Q: How does a small protein grip a site made largely of proline-rich loop, with few backbone NH groups to offer and positive charges scattered around it? The target is a GNAT family N-acetyltransferase from Alphaproteobacteria, and the design is a 72-residue minibinder.

Target: MPLEMLPPGMVAALVTYLEMTERPSPPSRPAMSPLKLARWSKAEPERYRALFRRVGEPWLWFSRLVMDDDALTAIIHHPDVHVHAVTNRSGAELGLLELDFREHGECELAYFGLVPEMTGRGHGKWLMQRALSLAWTDNIRRVHVHTCTLDHPAALDFYRAHGFAPYARAVESFADPRVAGILPETAAPGLPLIGQVRASSR

Starting binder: MTREELIERVKEKALEIAAELGREIEIDLNEDELDGFYKAVYYLPPGEPGEEPLFIGLFVNFATEKIEVERL

Structure prediction before any mutation:
Amino acid sequence: MPLEMLPPGMVAALVTYLEMTERPSPPSRPAMSPLKLARWSKAEPERYRALFRRVGEPWLWFSRLVMDDDALTAIIHHPDVHVHAVTNRSGAELGLLELDFREHGECELAYFGLVPEMTGRGHGKWLMQRALSLAWTDNIRRVHVHTCTLDHPAALDFYRAHGFAPYARAVESFADPRVAGILPETAAPGLPLIGQVRASSR
Amino acid sequence: MTREELIERVKEKALEIAAELGREIEIDLNEDELDGFYKAVYYLPPGEPGEEPLFIGLFVNFATEKIEVERL
Repeated sequence: MPLEMLPPGMVAALVTYLEMTERPSPPSRPAMSPLKLARWSKAEPERYRALFRRVGEPWLWFSRLVMDDDALTAIIHHPDVHVHAVTNRSGAELGLLELDFREHGECELAYFGLVPEMTGRGHGKWLMQRALSLAWTDNIRRVHVHTCTLDHPAALDFYRAHGFAPYARAVESFADPRVAGILPETAAPGLPLIGQVRASSR
Repeated sequence: MTREELIERVKEKALEIAAELGREIEIDLNEDELDGFYKAVYYLPPGEPGEEPLFIGLFVNFATEKIEVERL
């Protein structure tokens, strides 16, 4: 199978889609954290963008950043889209949990993440237990998530460990948001920035 | 025991722990009922200069009525 060259300034990723169709058994022990969830039903767009950047910048998240205010608020102010900030005692915003109930009978974990300094310390298990408790309301028959090869390398195993089963795969490609200035060149430090157009006259 | 009685016992246990440590205790608003548990995280500010603050987690399983304590 031959390799295909991406156009200059493009990035590609393999996406895995996962689901659970039954509420998982309660854990034998709750995960504990001094962190809190704060519900944001009417967050100002720039406040949301600031948190989205802090959580997603290492993983090249950009989709919410290319929306104008009207497009963004149509989603994050929607009554069936539940946005939560993860906060500490001082009010620092350290994570994002977004649950999307707009499809009847389903909940998507649209965004699930902590800032890099909060990873690897058990807070992810806590956040997942909170997310699943919030997602599995009486009318929900399916909870789903997707993750890709640009996300945290442990993400796929993490979702599987919490009861999500892989069911589909896709390839996505897109213009590198660092080239367009949507994200700083320091974003996604694990992915070298390639594909700036070479100067043709030298 | 009722849920309300078990929740009160968790709070009493937190006060006992603070007293044993000789520390003030603050109810952290991070209390919750999830998946058959009541759980709460408490903040214990430093008792003396140079001490580290503490967070303690307590939870009770409503089915077994067992209260457990965890340093965070």

A: In principle, nonpolar side chains can cover proline rings, while acids can pair with arginine and lysine. All structures and outcomes here come from a prediction model, so real binding may differ.

Q: What does Phe59→Tyr do in the binder's third strand?

A: The ranking holds level. Tyrosine keeps contact with the target's Arg29 and Pro30 and adds a hydrogen bond to Arg29. Binder Glu68 loses its salt bridge to that arginine, which may cancel the gain.

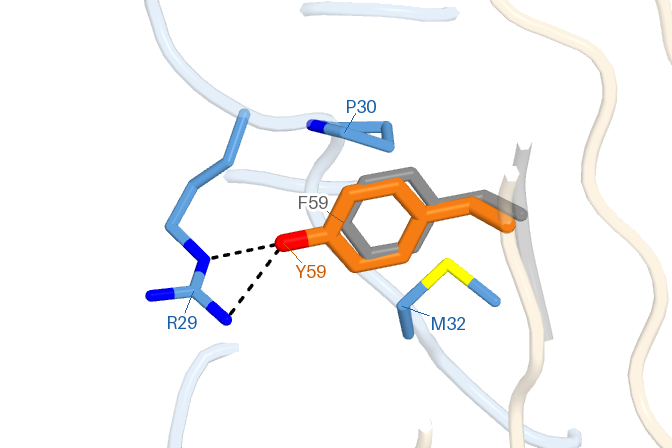
Phe59→Tyr beside target Arg29, Pro30 and Met32, with the old side chain gray, the new orange and target residues blue, as in all close-ups. Only one of the repeated predictions is pictured each time, with dashes for its possible hydrogen bonds; the description keeps to bonds found in a majority of the models.

Q: And Phe59→Leu?

A: This mutant also ties with the start. Leucine covers the target's Arg29 and Pro30 and reaches Met32, so a ring seems unnecessary, although some polar contacts elsewhere disappear.

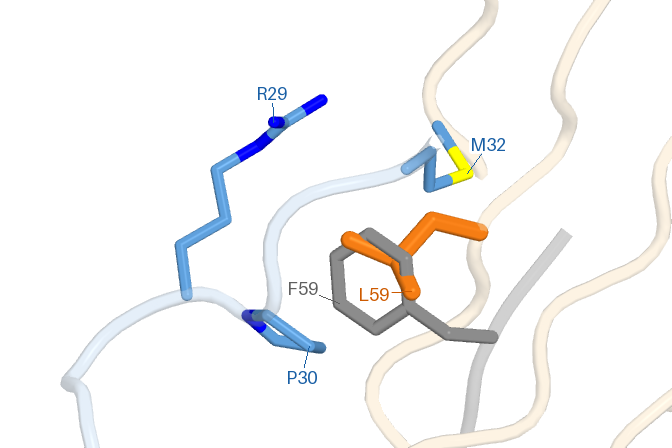
Phe59→Leu with target Arg29, Pro30 and Met32.

Q: What about Val41→Ile, in the second strand?

A: It ranks lower. Valine touches the target's Pro34, and isoleucine adds Met32 and Ser33. The extra bulk may crowd the loop, but the contacts alone don't explain the drop.

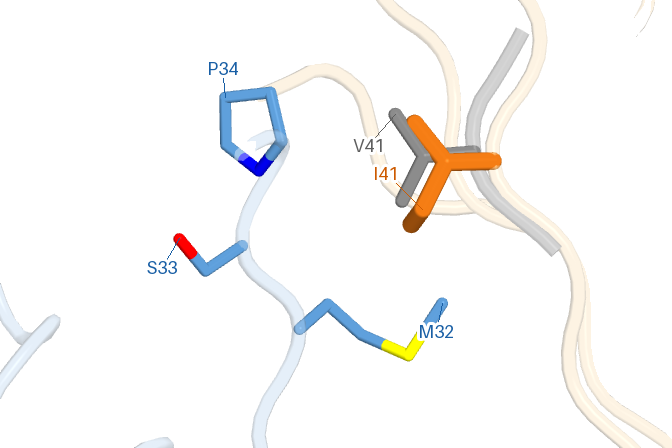
Val41→Ile with target Met32, Ser33 and Pro34.

Q: How does Asn30→Arg fare, in the first strand?

A: About the same as the start. Asparagine hydrogen-bonds to the target backbone at Ser33 and Leu35 and touches Lys36, while arginine finds no lasting partner. Binder Phe59 picks up target Met32, perhaps compensating, and the salt bridge to target Arg130 passes from binder Asp32 to Glu31.

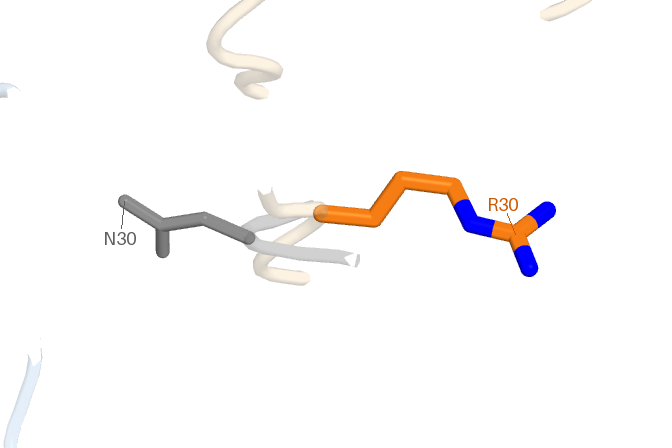
Asn30→Arg, with the old binder overlaid on the new pose and no target residue near enough to draw.

Q: And Glu26→Asp, in that strand?

A: The ranking is essentially unchanged. The shorter acid still forms the salt bridge with target Arg89.

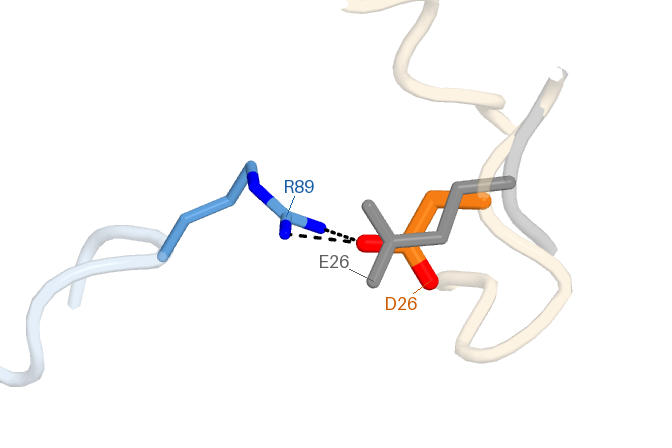
Glu26→Asp with target Arg89.

Q: What happens with Phe55→His, in the third strand?

A: It comes out even. Phenylalanine lies against the target's Pro34 and Arg89; the smaller, more polar histidine keeps only Pro34, at no evident cost in this design.

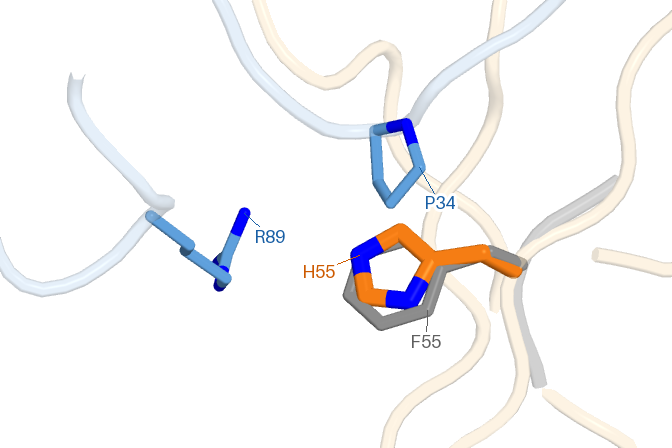
Phe55→His with target Pro34 and Arg89.

Q: And Phe59→His?

A: Another tie. Histidine preserves the contacts with target Arg29 and Pro30, as tyrosine and leucine do. The starting design remains the current lead.

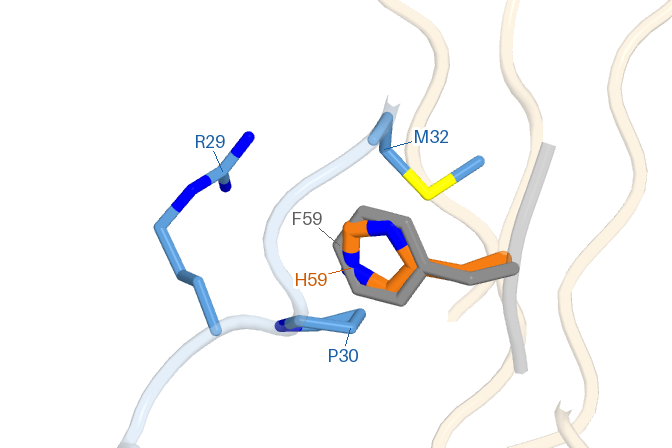
Phe59→His with target Arg29, Pro30 and Met32.

Q: What does Asp35→Phe do, in the loop after the first strand?

A: It comes out ahead in the prediction and becomes the current lead. Aspartate forms a salt bridge with target Arg23 and touches Pro26. Phenylalanine gives up the bridge but lies against Pro26 and Pro27, while binder Phe59 gains target Met32. Covering proline rings with an aromatic face is probably worth more than an ion pair competing with water.

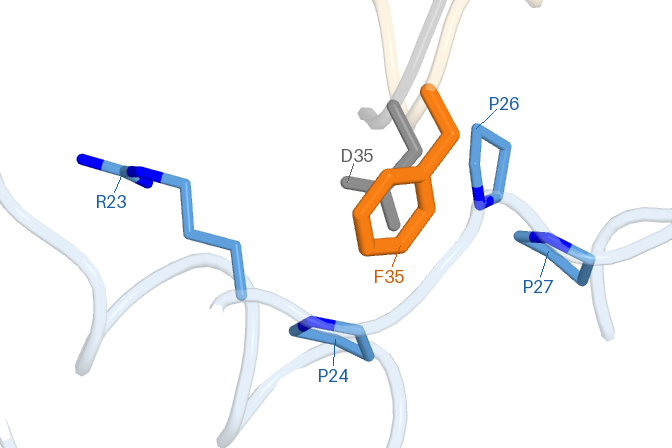
Asp35→Phe with target Arg23, Pro24, Pro26 and Pro27.

Q: What about Glu31→Asp, in the same loop?

A: It ranks alongside the current lead. Glutamate only grazes the target's Trp126 and Arg130, so little seems lost when aspartate falls out of contact.

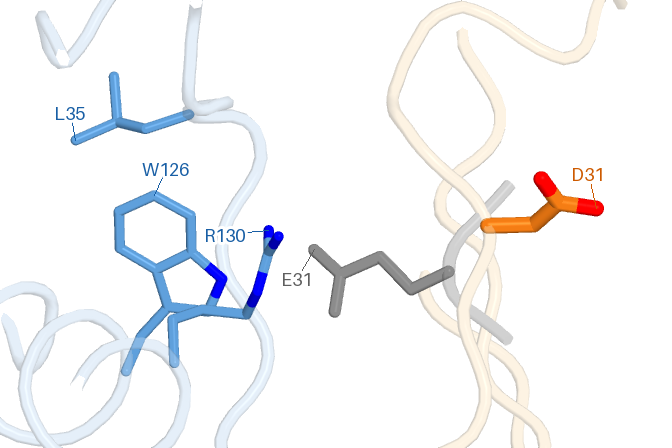
Glu31→Asp with target Leu35, Trp126 and Arg130.

Q: And Lys39→Arg, in the second strand?

A: There is no real difference. Both residues hydrogen-bond to the backbone of target Ala31 and touch Met32. Arginine also reaches target Arg130, where repulsion between positive charges may offset the added contact.

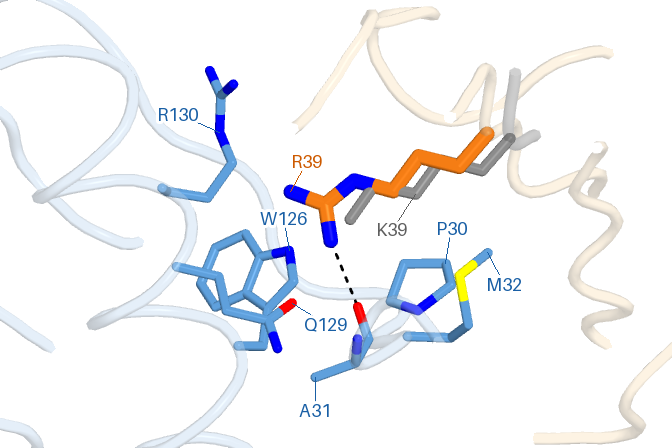
Lys39→Arg with target Pro30, Ala31, Met32, Trp126, Gln129 and Arg130.

Q: How does Leu72→Arg fare, at the binder's C-terminus?

A: It falls far behind in the prediction. Leucine nestles against the target's Met32, Ser33 and Pro34, whereas arginine offers only a hydrogen bond to the Met32 backbone. Binder Phe59 and Glu70 also lose Met32, suggesting that leucine anchors a nonpolar cluster.

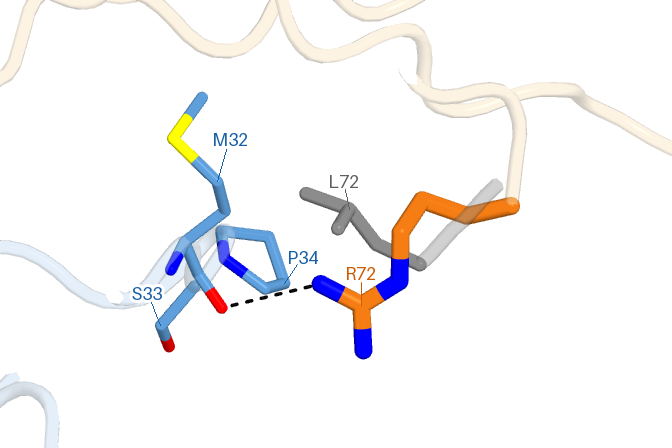
Leu72→Arg with target Met32, Ser33 and Pro34.

Q: What about Leu29→Ala, in the first strand?

A: This mutant ranks higher and takes over as the current lead, keeping Phe35. Leucine touches target Lys36; alanine has no persistent contact, and binder Asn30 meets that lysine instead. Less bulk may let the strand settle better, though the contacts give no clear explanation.

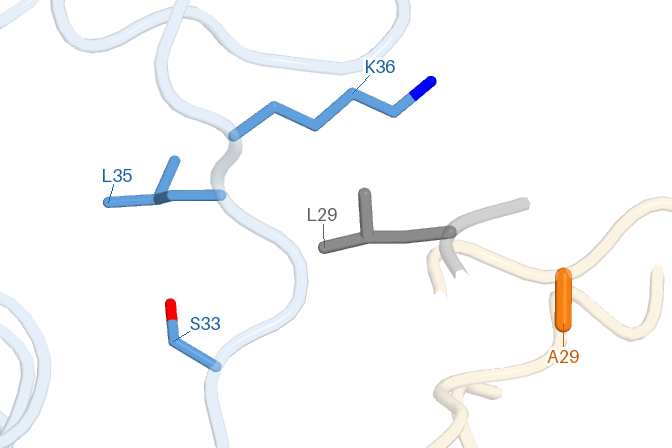
Leu29→Ala with target Ser33, Leu35 and Lys36.

Q: What does Phe55→His do in this background?

A: Here it ranks lower. Histidine again keeps target Pro34 and loses Arg89. This time binder Asp32 and Leu34 also lose contacts on the target helix around Arg130, despite gains near target Lys36. The effect of a change evidently can depend on the rest of the design.

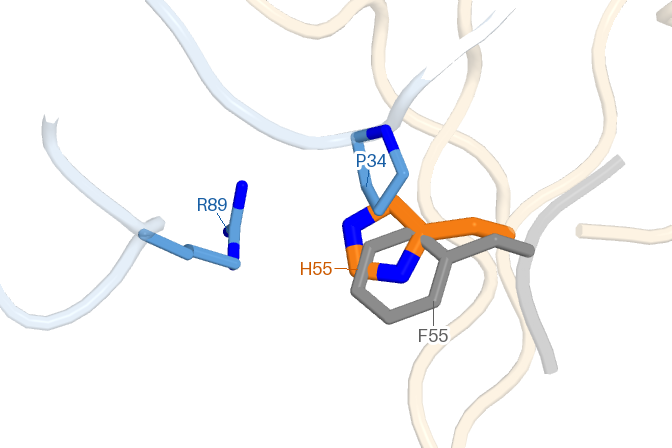
Phe55→His with target Pro34 and Arg89.

Q: And Glu26→Arg?

A: The mutant comes out behind. A salt bridge with target Arg89 gives way to two positive charges side by side, although binder Asp28 now pairs with that arginine. Since aspartate is tolerated at position 26, charge appears to matter more than length.

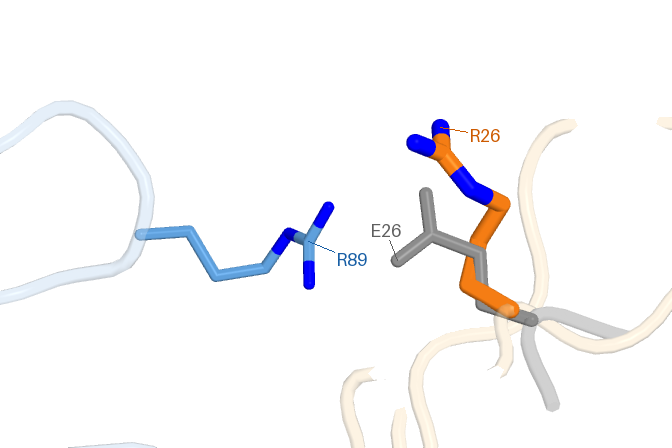
Glu26→Arg with target Arg89.

Q: What about Tyr43→Asn, in the second strand?

A: It ranks below the current lead. Both residues touch target Arg89, but a small amide probably cannot replace the broad face that an aromatic ring offers arginine.

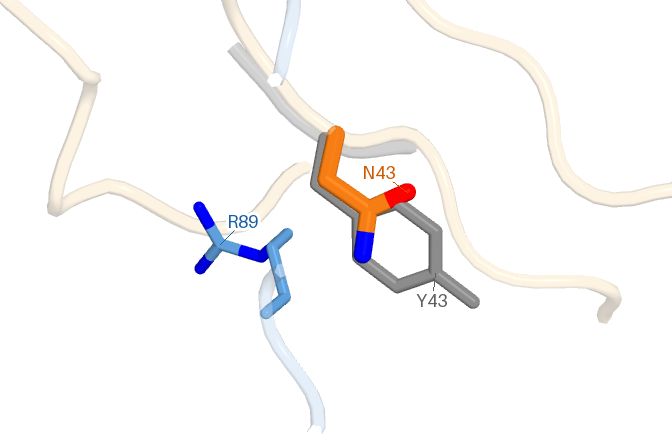
Tyr43→Asn with target Arg89.

Q: How does Lys39→Pro fare?

A: The prediction puts it ahead, making it the current lead, with Phe35 and Ala29 retained. Lysine touches target Pro30 and Met32 and hydrogen-bonds to the Ala31 backbone; proline keeps only Met32. Binder Asn30 and Asp32 lose contacts too, but Phe35 gains target Leu132 and Ser133, and Phe37 gains target Ser28. Proline's compact, rigid ring may help seat these aromatics.

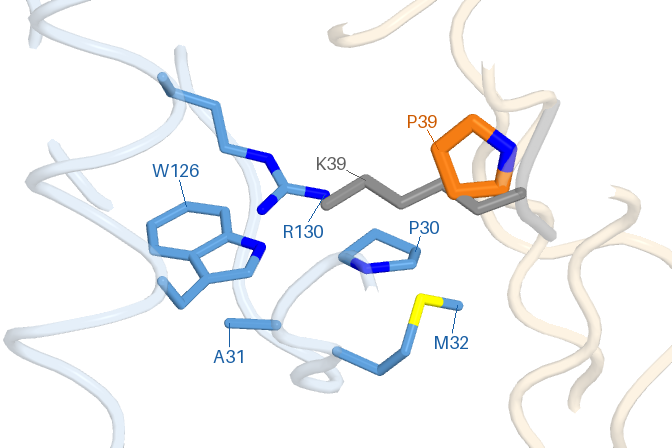
Lys39→Pro with target Pro30, Ala31, Met32, Trp126 and Arg130.

Q: And Phe37→Glu, in the second strand?

A: It ranks far lower. Phenylalanine spans the target's Ser28, Arg29 and Pro30, while glutamate holds none of them, and binder Phe35 loses target Leu132. Even beside an arginine, this spot seems to need nonpolar surface more than negative charge.

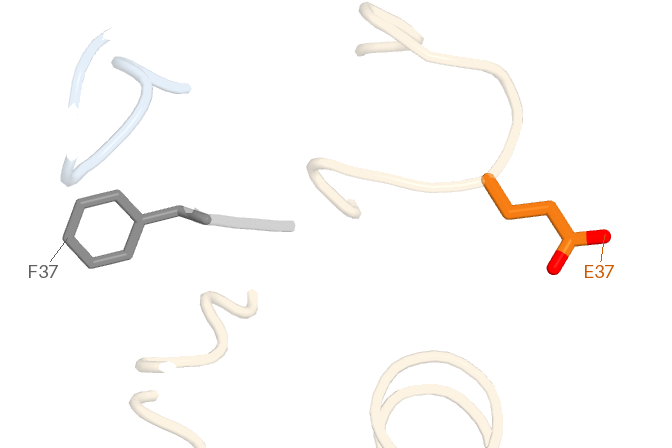
Phe37→Glu, with the old binder overlaid on the new pose and no target residue near enough to draw.

Q: Which design is best overall?

A: The one combining Leu29→Ala, Asp35→Phe and Lys39→Pro. It ranks far higher than the start, and its interface is predicted with confidence.

Final binder: MTREELIERVKEKALEIAAELGREIEIDANEDELFGFYPAVYYLPPGEPGEEPLFIGLFVNFATEKIEVERL

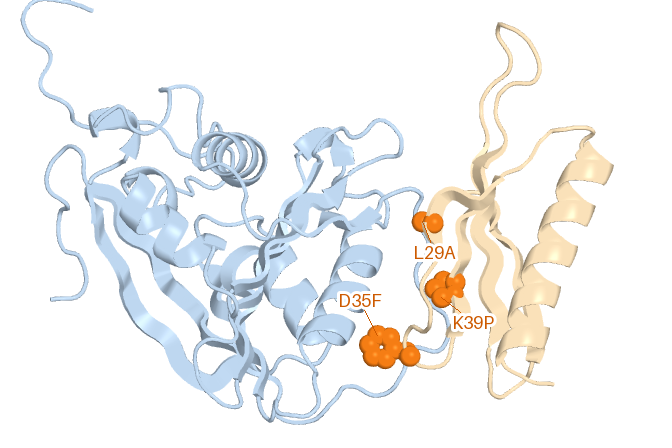
The final complex, with the target pale blue, the binder pale orange and side chains that differ from the start as orange spheres.

Q: What does this target want from a binder?

A: The predictions favor nonpolar cover along its proline-rich loop. Binder Phe35 lies against target Pro24, Pro26 and Pro27 and the helix bearing Leu132. Binder Phe37 covers target Ser28 to Pro30, and Leu72 covers target Met32 to Pro34. Binder position 59 is more forgiving, accepting several rings or leucine in the starting design.

Around target Arg89, the predictions favor aromatics at binder positions 43 and 55 and an acid at 26. Other binder acids complete the modelled interface: Asp28 pairs with target Lys36 and Arg89, Glu31 with target Arg130, and Glu68 and Glu70 with target Arg29.

Compact residues are favored at binder positions 29, 39 and 41, namely alanine, proline and valine. The predictions argue against placing a positive charge beside target Arg89, shrinking the aromatics around it, or trading the binder's nonpolar side chains at 35, 37 and 72 for charged ones.